Our target is archease, a small protein that assists RNA ligation. The site is a largely helical surface bordered by strands and loops, with many acidic side chains and a few hydrophobic ones. Our binder is a nanobody. All structures and effects of mutations here come from computer predictions, not measurements.

Here is the target: MKFKFIENLTSDVMFEAYGKDLKELFENSAIALFNVICKISKVKTIKFVEVEIEGENIEDLLINWLQELIALVDIKEMFFSKFEILEISEKKLKAKVYGEKISPEKGETVVKAVTYHNFKLEKNKKGYTTRVVFDI

And here is the starting nanobody: EVQLVESGGGLVQAGGSLRLSCAASGSISSFSVMGWYRQAPGKQRVVVASITSRGYANYSNSVKGRFTISRDNAKNTVYLQMNSLKPEDTAVYYCWLRELDGKSYWGQGTQVTVSS

Folding the sequences together gives this model.
Amino acid sequence: MKFKFIENLTSDVMFEAYGKDLKELFENSAIALFNVICKISKVKTIKFVEVEIEGENIEDLLINWLQELIALVDIKEMFFSKFEILEISEKKLKAKVYGEKISPEKGETVVKAVTYHNFKLEKNKKGYTTRVVFDI
Amino acid sequence: EVQLVESGGGLVQAGGSLRLSCAASGSISSFSVMGWYRQAPGKQRVVVASITSRGYANYSNSVKGRFTISRDNAKNTVYLQMNSLKPEDTAVYYCWLRELDGKSYWGQGTQVTVSS
């Protein structure tokens, strides 16, 4: 299971994402985010943006990763559907993110920001689990 | 390239207030997120508050309801209003900005000390 959305009684969106390692966790978290933002299956991978993200620890890095992707939608006017982590450690990542220019018919929900509310990131015997809340 | 200068730190009694400012040497319109981190003695540097280019603010649970982040693009400045300060808020506070697709910039830090 890559991720699942968690029902809550607020106007926010919450998901849990999973990965056997950090690469998978971060890629699956990005896929979850873009399933909220757009009709991800209809977003072509004809262009890419390179990103390099830093964080003080794994938790901070994940928050910064997702927040950067939200900013890219707004500033680059693109939707993304494929997320390729090239390098990742507990404090830094490099990635290519693939997509295309926004088409209104492919849009779903405007995500304003990733929040720190109810955020968790845990490692267990099966790998990593993270829980993230988006403000919509 | 971009330099960040924090001001407003100092010594304050518990329950008091401080306002931190972070002035950038260049335009902040190209940054995707800006915010404040803090580092207490012997601990990791952790996020306190962030604000997006569209003005959405986000706060760590430990400061939510007590601290307010804001920005003034015309002055290339981000602010942190800190109310109801506690001894646990004692730390070096760092301003932080991140470019879209790119680099993060850090201030040199300003000491905040909250006496009991």
């Amino acid at each position: 299971m890559k991720f699942k959305f968690i029902e809550n009684l607020t106007s926010d969106v919450m998901f849990e994402a999973y990965g056997k390692d950090l690469k998978e966790l971060f890629e699956n978290s990005a896929i979850a985010l873009f399933n909220v933002i757009c009709k991800i299956s209809k977003v072509k991978t004809i262009k890419f943006v390179e990103v390099e993200i830093e964080g003080e620890n794994i938790e901070d890095l994940l928050i910064n990763w997702l927040q950067e992707l939200i900013a890219l939608v707004d500033i680059k006017e693109m939707f993304f559907s494929k997320f390729e982590i090239l390098e990742i450690s507990e404090k830094k990542l490099k990635a290519k993110v693939y997509g295309e220019k926004i088409s209104p018919e492919k849009g779903e929900t405007v995500v304003k920001a990733v929040t720190y509310h109810n955020f968790k990131l845990e490692k267990n015997k099966k790998g990593y689990t993270t829980r993230v809340v988006f403000d919509i | 390239e971009v330099q960040l200068v924090e001001s407003g730190g100092g010594l304050v009694q518990a329950g008091g207030s401080l306002r931190l400012s972070c002035a950038a040497s260049g335009s902040i319109s190209s940054f995707s997120v800006m915010g404040w981190y803090r580092q207490a003695p012997g601990k990791q540097r952790v996020v306190v508050a962030s604000i997006t280019s569209r003005g959405y603010a986000n706060y760590s649970n430990s400061v939510k309801g007590r601290f307010t982040i804001s920005r003034d693009n015309a002055k290339n400045t981000v602010y942190l209003q800190m109310n109801s300060l506690k001894p646990e808020d004692t730390a070096v506070y760092y301003c932080w900005l991140r470019e879209l697709d790119g680099k993060s910039y850090w201030g040199q830090g300003t000491q905040v000390t909250v006496s009991s």

We number each chain sequentially, without an antibody scheme. At the outset, all three of the nanobody's binding loops, the CDRs, meet the target, as does its framework. Each variant makes one mutation in the best nanobody so far, the working design.

We begin in CDR3, with phenylalanine in place of Leu100. Predicted binding is about the same. Leucine lies against the target's Ala71, Leu72, Ile75 and Lys76, while the ring keeps only Ala71 and Ile75. This helical patch seems to accept a larger hydrophobic group without rewarding it, so leucine stays.

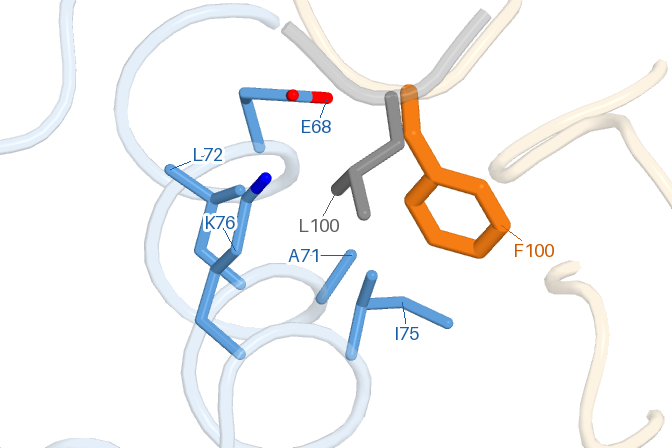
Phenylalanine (orange) in place of Leu100 (gray), with target residues including Ala71, Leu72 and Ile75 in blue. These views use one predicted model apiece and draw its polar contacts as dashes; a bond that most other predictions lack is treated as absent in the text.

In CDR2, we try phenylalanine in place of Tyr56. Modelled binding deteriorates sharply. Tyrosine rests against the target's Lys112, but the variant cannot be placed reliably on the target. Only a hydroxyl is removed, which suggests a polar role that this packing alone does not reveal. We keep tyrosine.

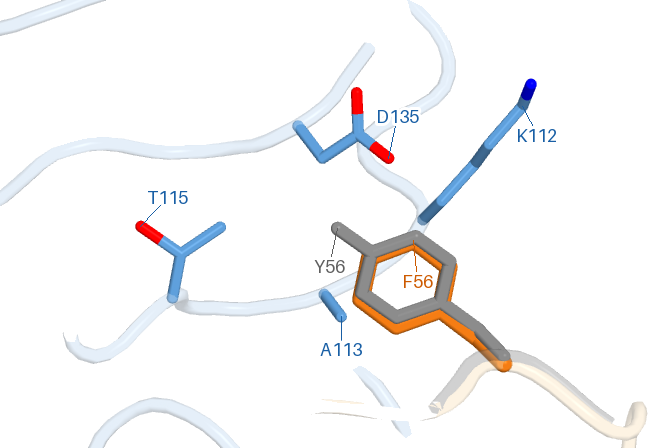
Phenylalanine in place of Tyr56, overlaid on the earlier pose near the target's Lys112, Ala113 and Asp135.

With leucine in place of Thr52, also in CDR2, predicted affinity goes up. Threonine only grazes the target's Gln67, Lys112 and Ala113, whereas leucine settles against Ala113. The longer, nonpolar side chain probably fills the space better, even though the binder's Asn58 loses a hydrogen bond to the backbone of the target's Tyr116. This becomes the working design.

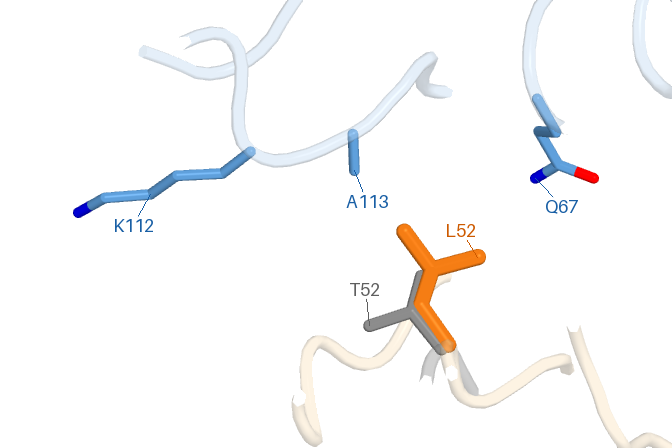
Leucine in place of Thr52, beside the target's Gln67, Lys112 and Ala113.

When serine is introduced in place of Glu99 in CDR3, computed binding is greatly weakened. Glutamate hardly reaches the target's Glu68, yet with serine no convincing complex emerges. The contacts do not explain this, and glutamate stays.

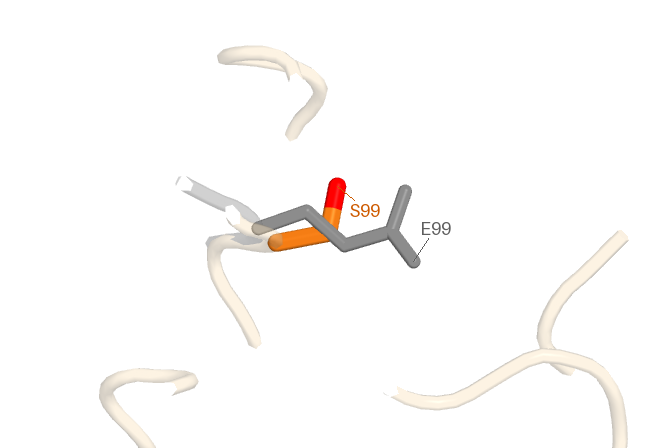
Serine in place of Glu99, overlaid on the earlier pose, with no target residue close enough to show.

Against the working design, asparagine in place of Arg54 in CDR2 is predicted to lose heavily on binding. Arginine lies against the target's Asp74 and forms a salt bridge with it, and the variant has no dependable placement. This design may rely on that charge pair, so we set the mutation aside.

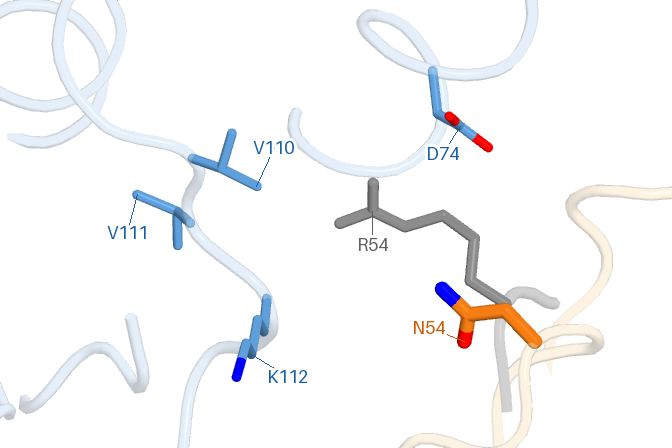
Asparagine in place of Arg54, overlaid on the earlier pose near the target's Asp74 and Lys112.

Tyrosine in place of Leu100 yields what is expected to be a much looser binder. Leucine here covers the target's Leu72, Ile75 and Lys76, while the variant's position is uncertain. Since phenylalanine is tolerated in the starting design, the added hydroxyl may suit this greasy patch poorly. We retain leucine.

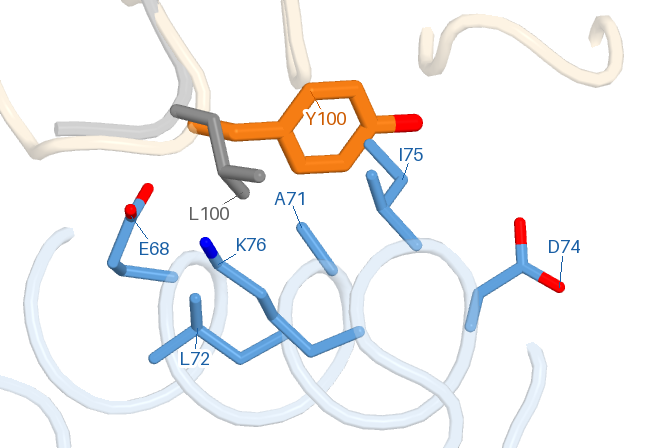
Tyrosine in place of Leu100, overlaid on the earlier pose by the target's Leu72, Ile75 and Lys76.

With arginine in place of Leu100, predicted binding is far weaker. Leucine's hydrophobic contacts give way to no well-defined arrangement. A positive charge is plausibly unwelcome among the target's Leu72, Ile75 and positively charged Lys76, and again leucine stays.

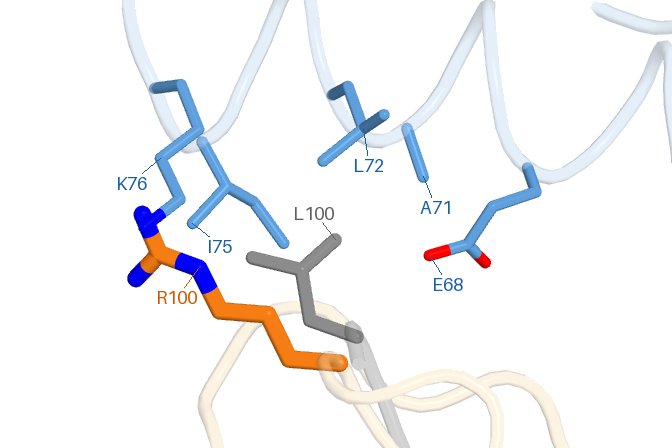
Arginine in place of Leu100, overlaid on the earlier pose by the target's Leu72, Ile75 and Lys76.

Now take aspartate in place of Asn58 in CDR2. Modelled binding deteriorates badly. Asparagine hydrogen-bonds to the backbone of the target's Val114 and leans on Thr115 and Tyr116, but the variant finds no reliable fit. Aspartate has nearly the same shape, so the likely trouble is its charge or the loss of the amide's hydrogen-bond donor. We keep asparagine.

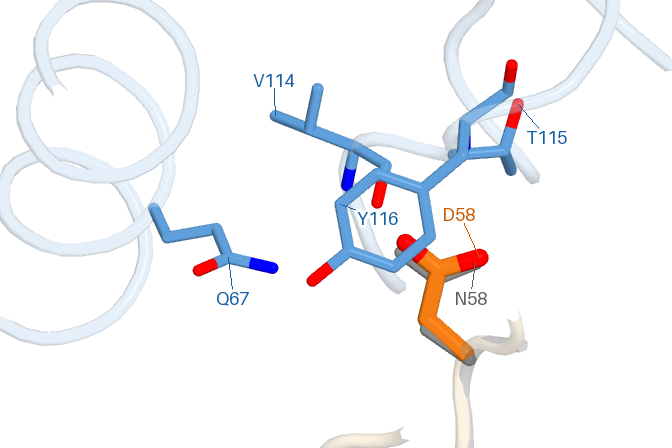
Aspartate in place of Asn58, overlaid on the earlier pose near the target's Val114, Thr115 and Tyr116.

In CDR1, with arginine in place of Ser32, predicted affinity drops steeply. Serine makes a hydrogen bond to the target's Glu68. Arginine could in principle pair with that acid, but no trustworthy complex results, perhaps for lack of room. Serine remains.

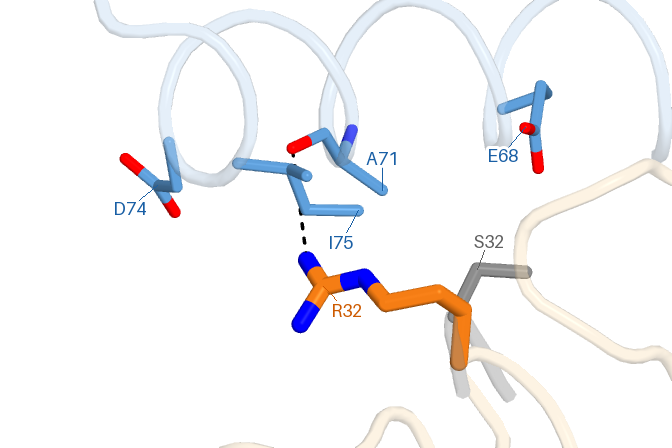
Arginine in place of Ser32, with the target's Glu68, Ala71, Asp74 and Ile75.

When glycine is introduced in place of Asp101 in CDR3, computed binding is greatly improved. Aspartate merely skims the target's Val51, Glu52 and Glu68. Glycine uses its backbone to hydrogen-bond both to the backbone of Glu52 and to Glu68. Removing a negative charge near these acids, while adding flexibility, probably lets the loop draw closer. We carry this mutation forward.

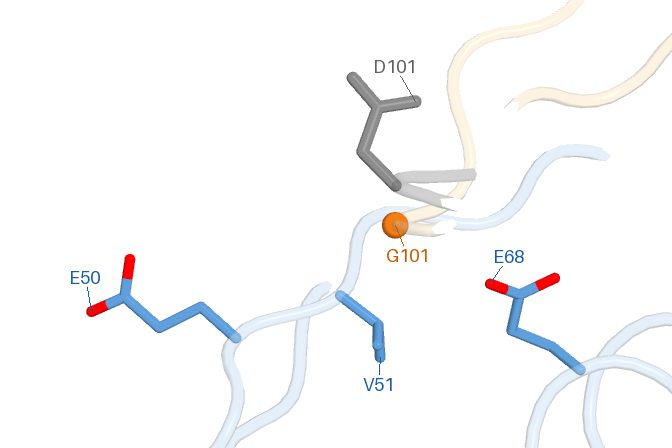
Glycine in place of Asp101, with the target's Glu50, Val51 and Glu68.

Against this working design, threonine in place of Ser32 is predicted to lose on binding by a wide margin. The hydrogen bond to the target's Glu68 survives, and threonine now meets the target's Ala71, but the binder's Leu100 loses its contact with that alanine. As with arginine, extra bulk seems to be the problem. We stay with serine.

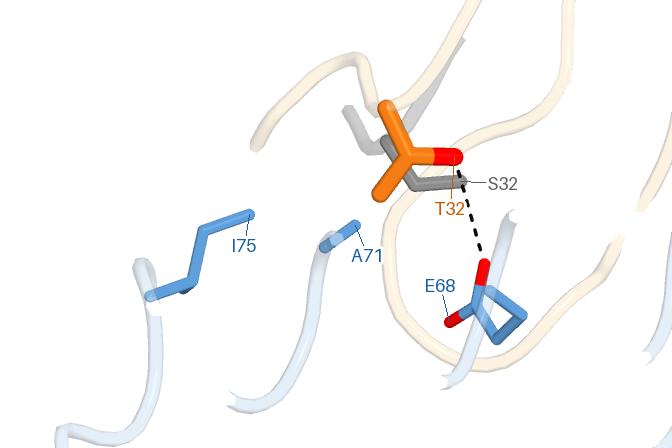
Threonine in place of Ser32, beside the target's Glu68, Ala71 and Ile75.

Proline in place of Glu99 yields a far looser binder in the prediction. Either residue only brushes the target's Glu68. Elsewhere, the binder's Asn58 gains contact with the target's Thr115, while the binder's Leu52 comes away from the target's Ala113. Taken with the serine result, this hints that glutamate helps shape CDR3, and we keep it.

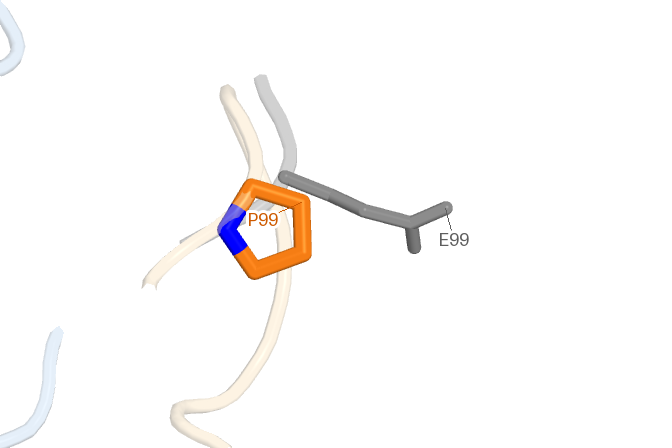
Proline in place of Glu99, with no target residue close enough to show.

With alanine in place of Gly102 in CDR3, predicted binding is weaker. Glycine sits at the edge of contact with the target's Glu52, Ile53 and Glu68, and alanine stays near only Glu52. Even a methyl group may hinder the loop's approach or restrict its shape, so glycine stays.

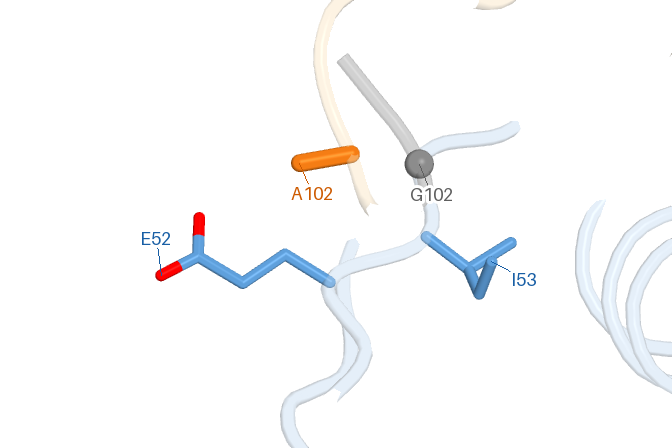
Alanine in place of Gly102, near the target's Glu52 and Ile53.

We return to asparagine in place of Arg54. Modelled binding improves. The salt bridge to the target's Asp74 gives way to a hydrogen bond with the backbone of its Lys112, and the binder's Leu52 gains contact with the target's Gln67. The only sequence difference from the earlier attempt is the binder's Gly101, so a better-anchored CDR3 may make the salt bridge dispensable. This becomes the working design.

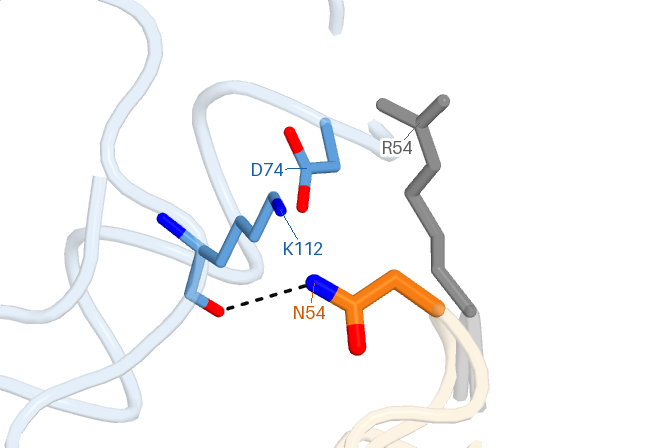
Asparagine in place of Arg54, with the target's Asp74 and Lys112.

With arginine in place of Tyr56, predicted affinity falls a long way. By now tyrosine lies against the target's Lys112, Ala113 and Asp135, and hydrogen-bonds to Asp135. Arginine forms a salt bridge with that aspartate but loses Lys112, whose charge may repel it. Recalling phenylalanine, we can infer that both ring and hydroxyl matter, and tyrosine stays.

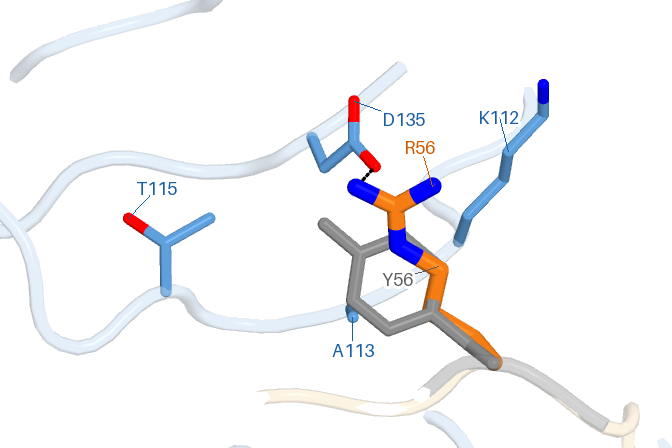
Arginine in place of Tyr56, beside the target's Lys112, Ala113 and Asp135.

The best design overall therefore has leucine in place of Thr52, asparagine in place of Arg54 and glycine in place of Asp101. It is predicted to bind far better than the starting nanobody, with a confidently modelled interface.

Here is its sequence: EVQLVESGGGLVQAGGSLRLSCAASGSISSFSVMGWYRQAPGKQRVVVASILSNGYANYSNSVKGRFTISRDNAKNTVYLQMNSLKPEDTAVYYCWLRELGGKSYWGQGTQVTVSS

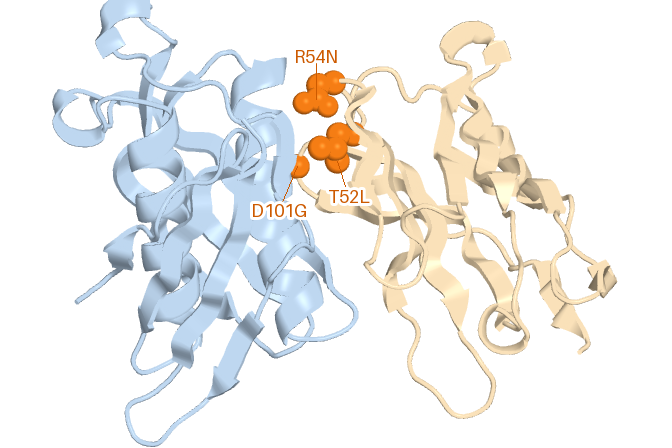
The final complex, with the target in pale blue, the binder in pale orange and the mutated positions 52, 54 and 101 as orange spheres.

So what does archease want from a binder? In CDR3, the predictions favor a nonpolar side chain at position 100, over the target's helix from Ala71 to Lys76, followed by glycines at 101 and 102 that seem to let the backbone approach the target's Glu52. In CDR2, they favor hydrophobic leucine at 52, tyrosine's ring and hydroxyl at 56, and a neutral amide at 58 to bond with the target's backbone. An amide at 54 is favored only in the design that already has Gly101. In CDR1, they favor a small serine at 32, facing the target's Glu68.

Other contacts persist, though no mutation tests them. The binder's Tyr37 and Arg45 engage the target's acidic patch of Glu56 and Asp60, and the binder's Val47 meets the target's Tyr116. The binder's Trp96 and Arg98 rest on the target's Asn64, with that arginine also pairing with the target's Glu68.

The predictions argue against extra bulk at binder positions 32 and 102, aspartate at 58 or 101, and tyrosine or arginine at 100. They also counsel care with the binder's Glu99, which appears to matter despite scarcely meeting the target.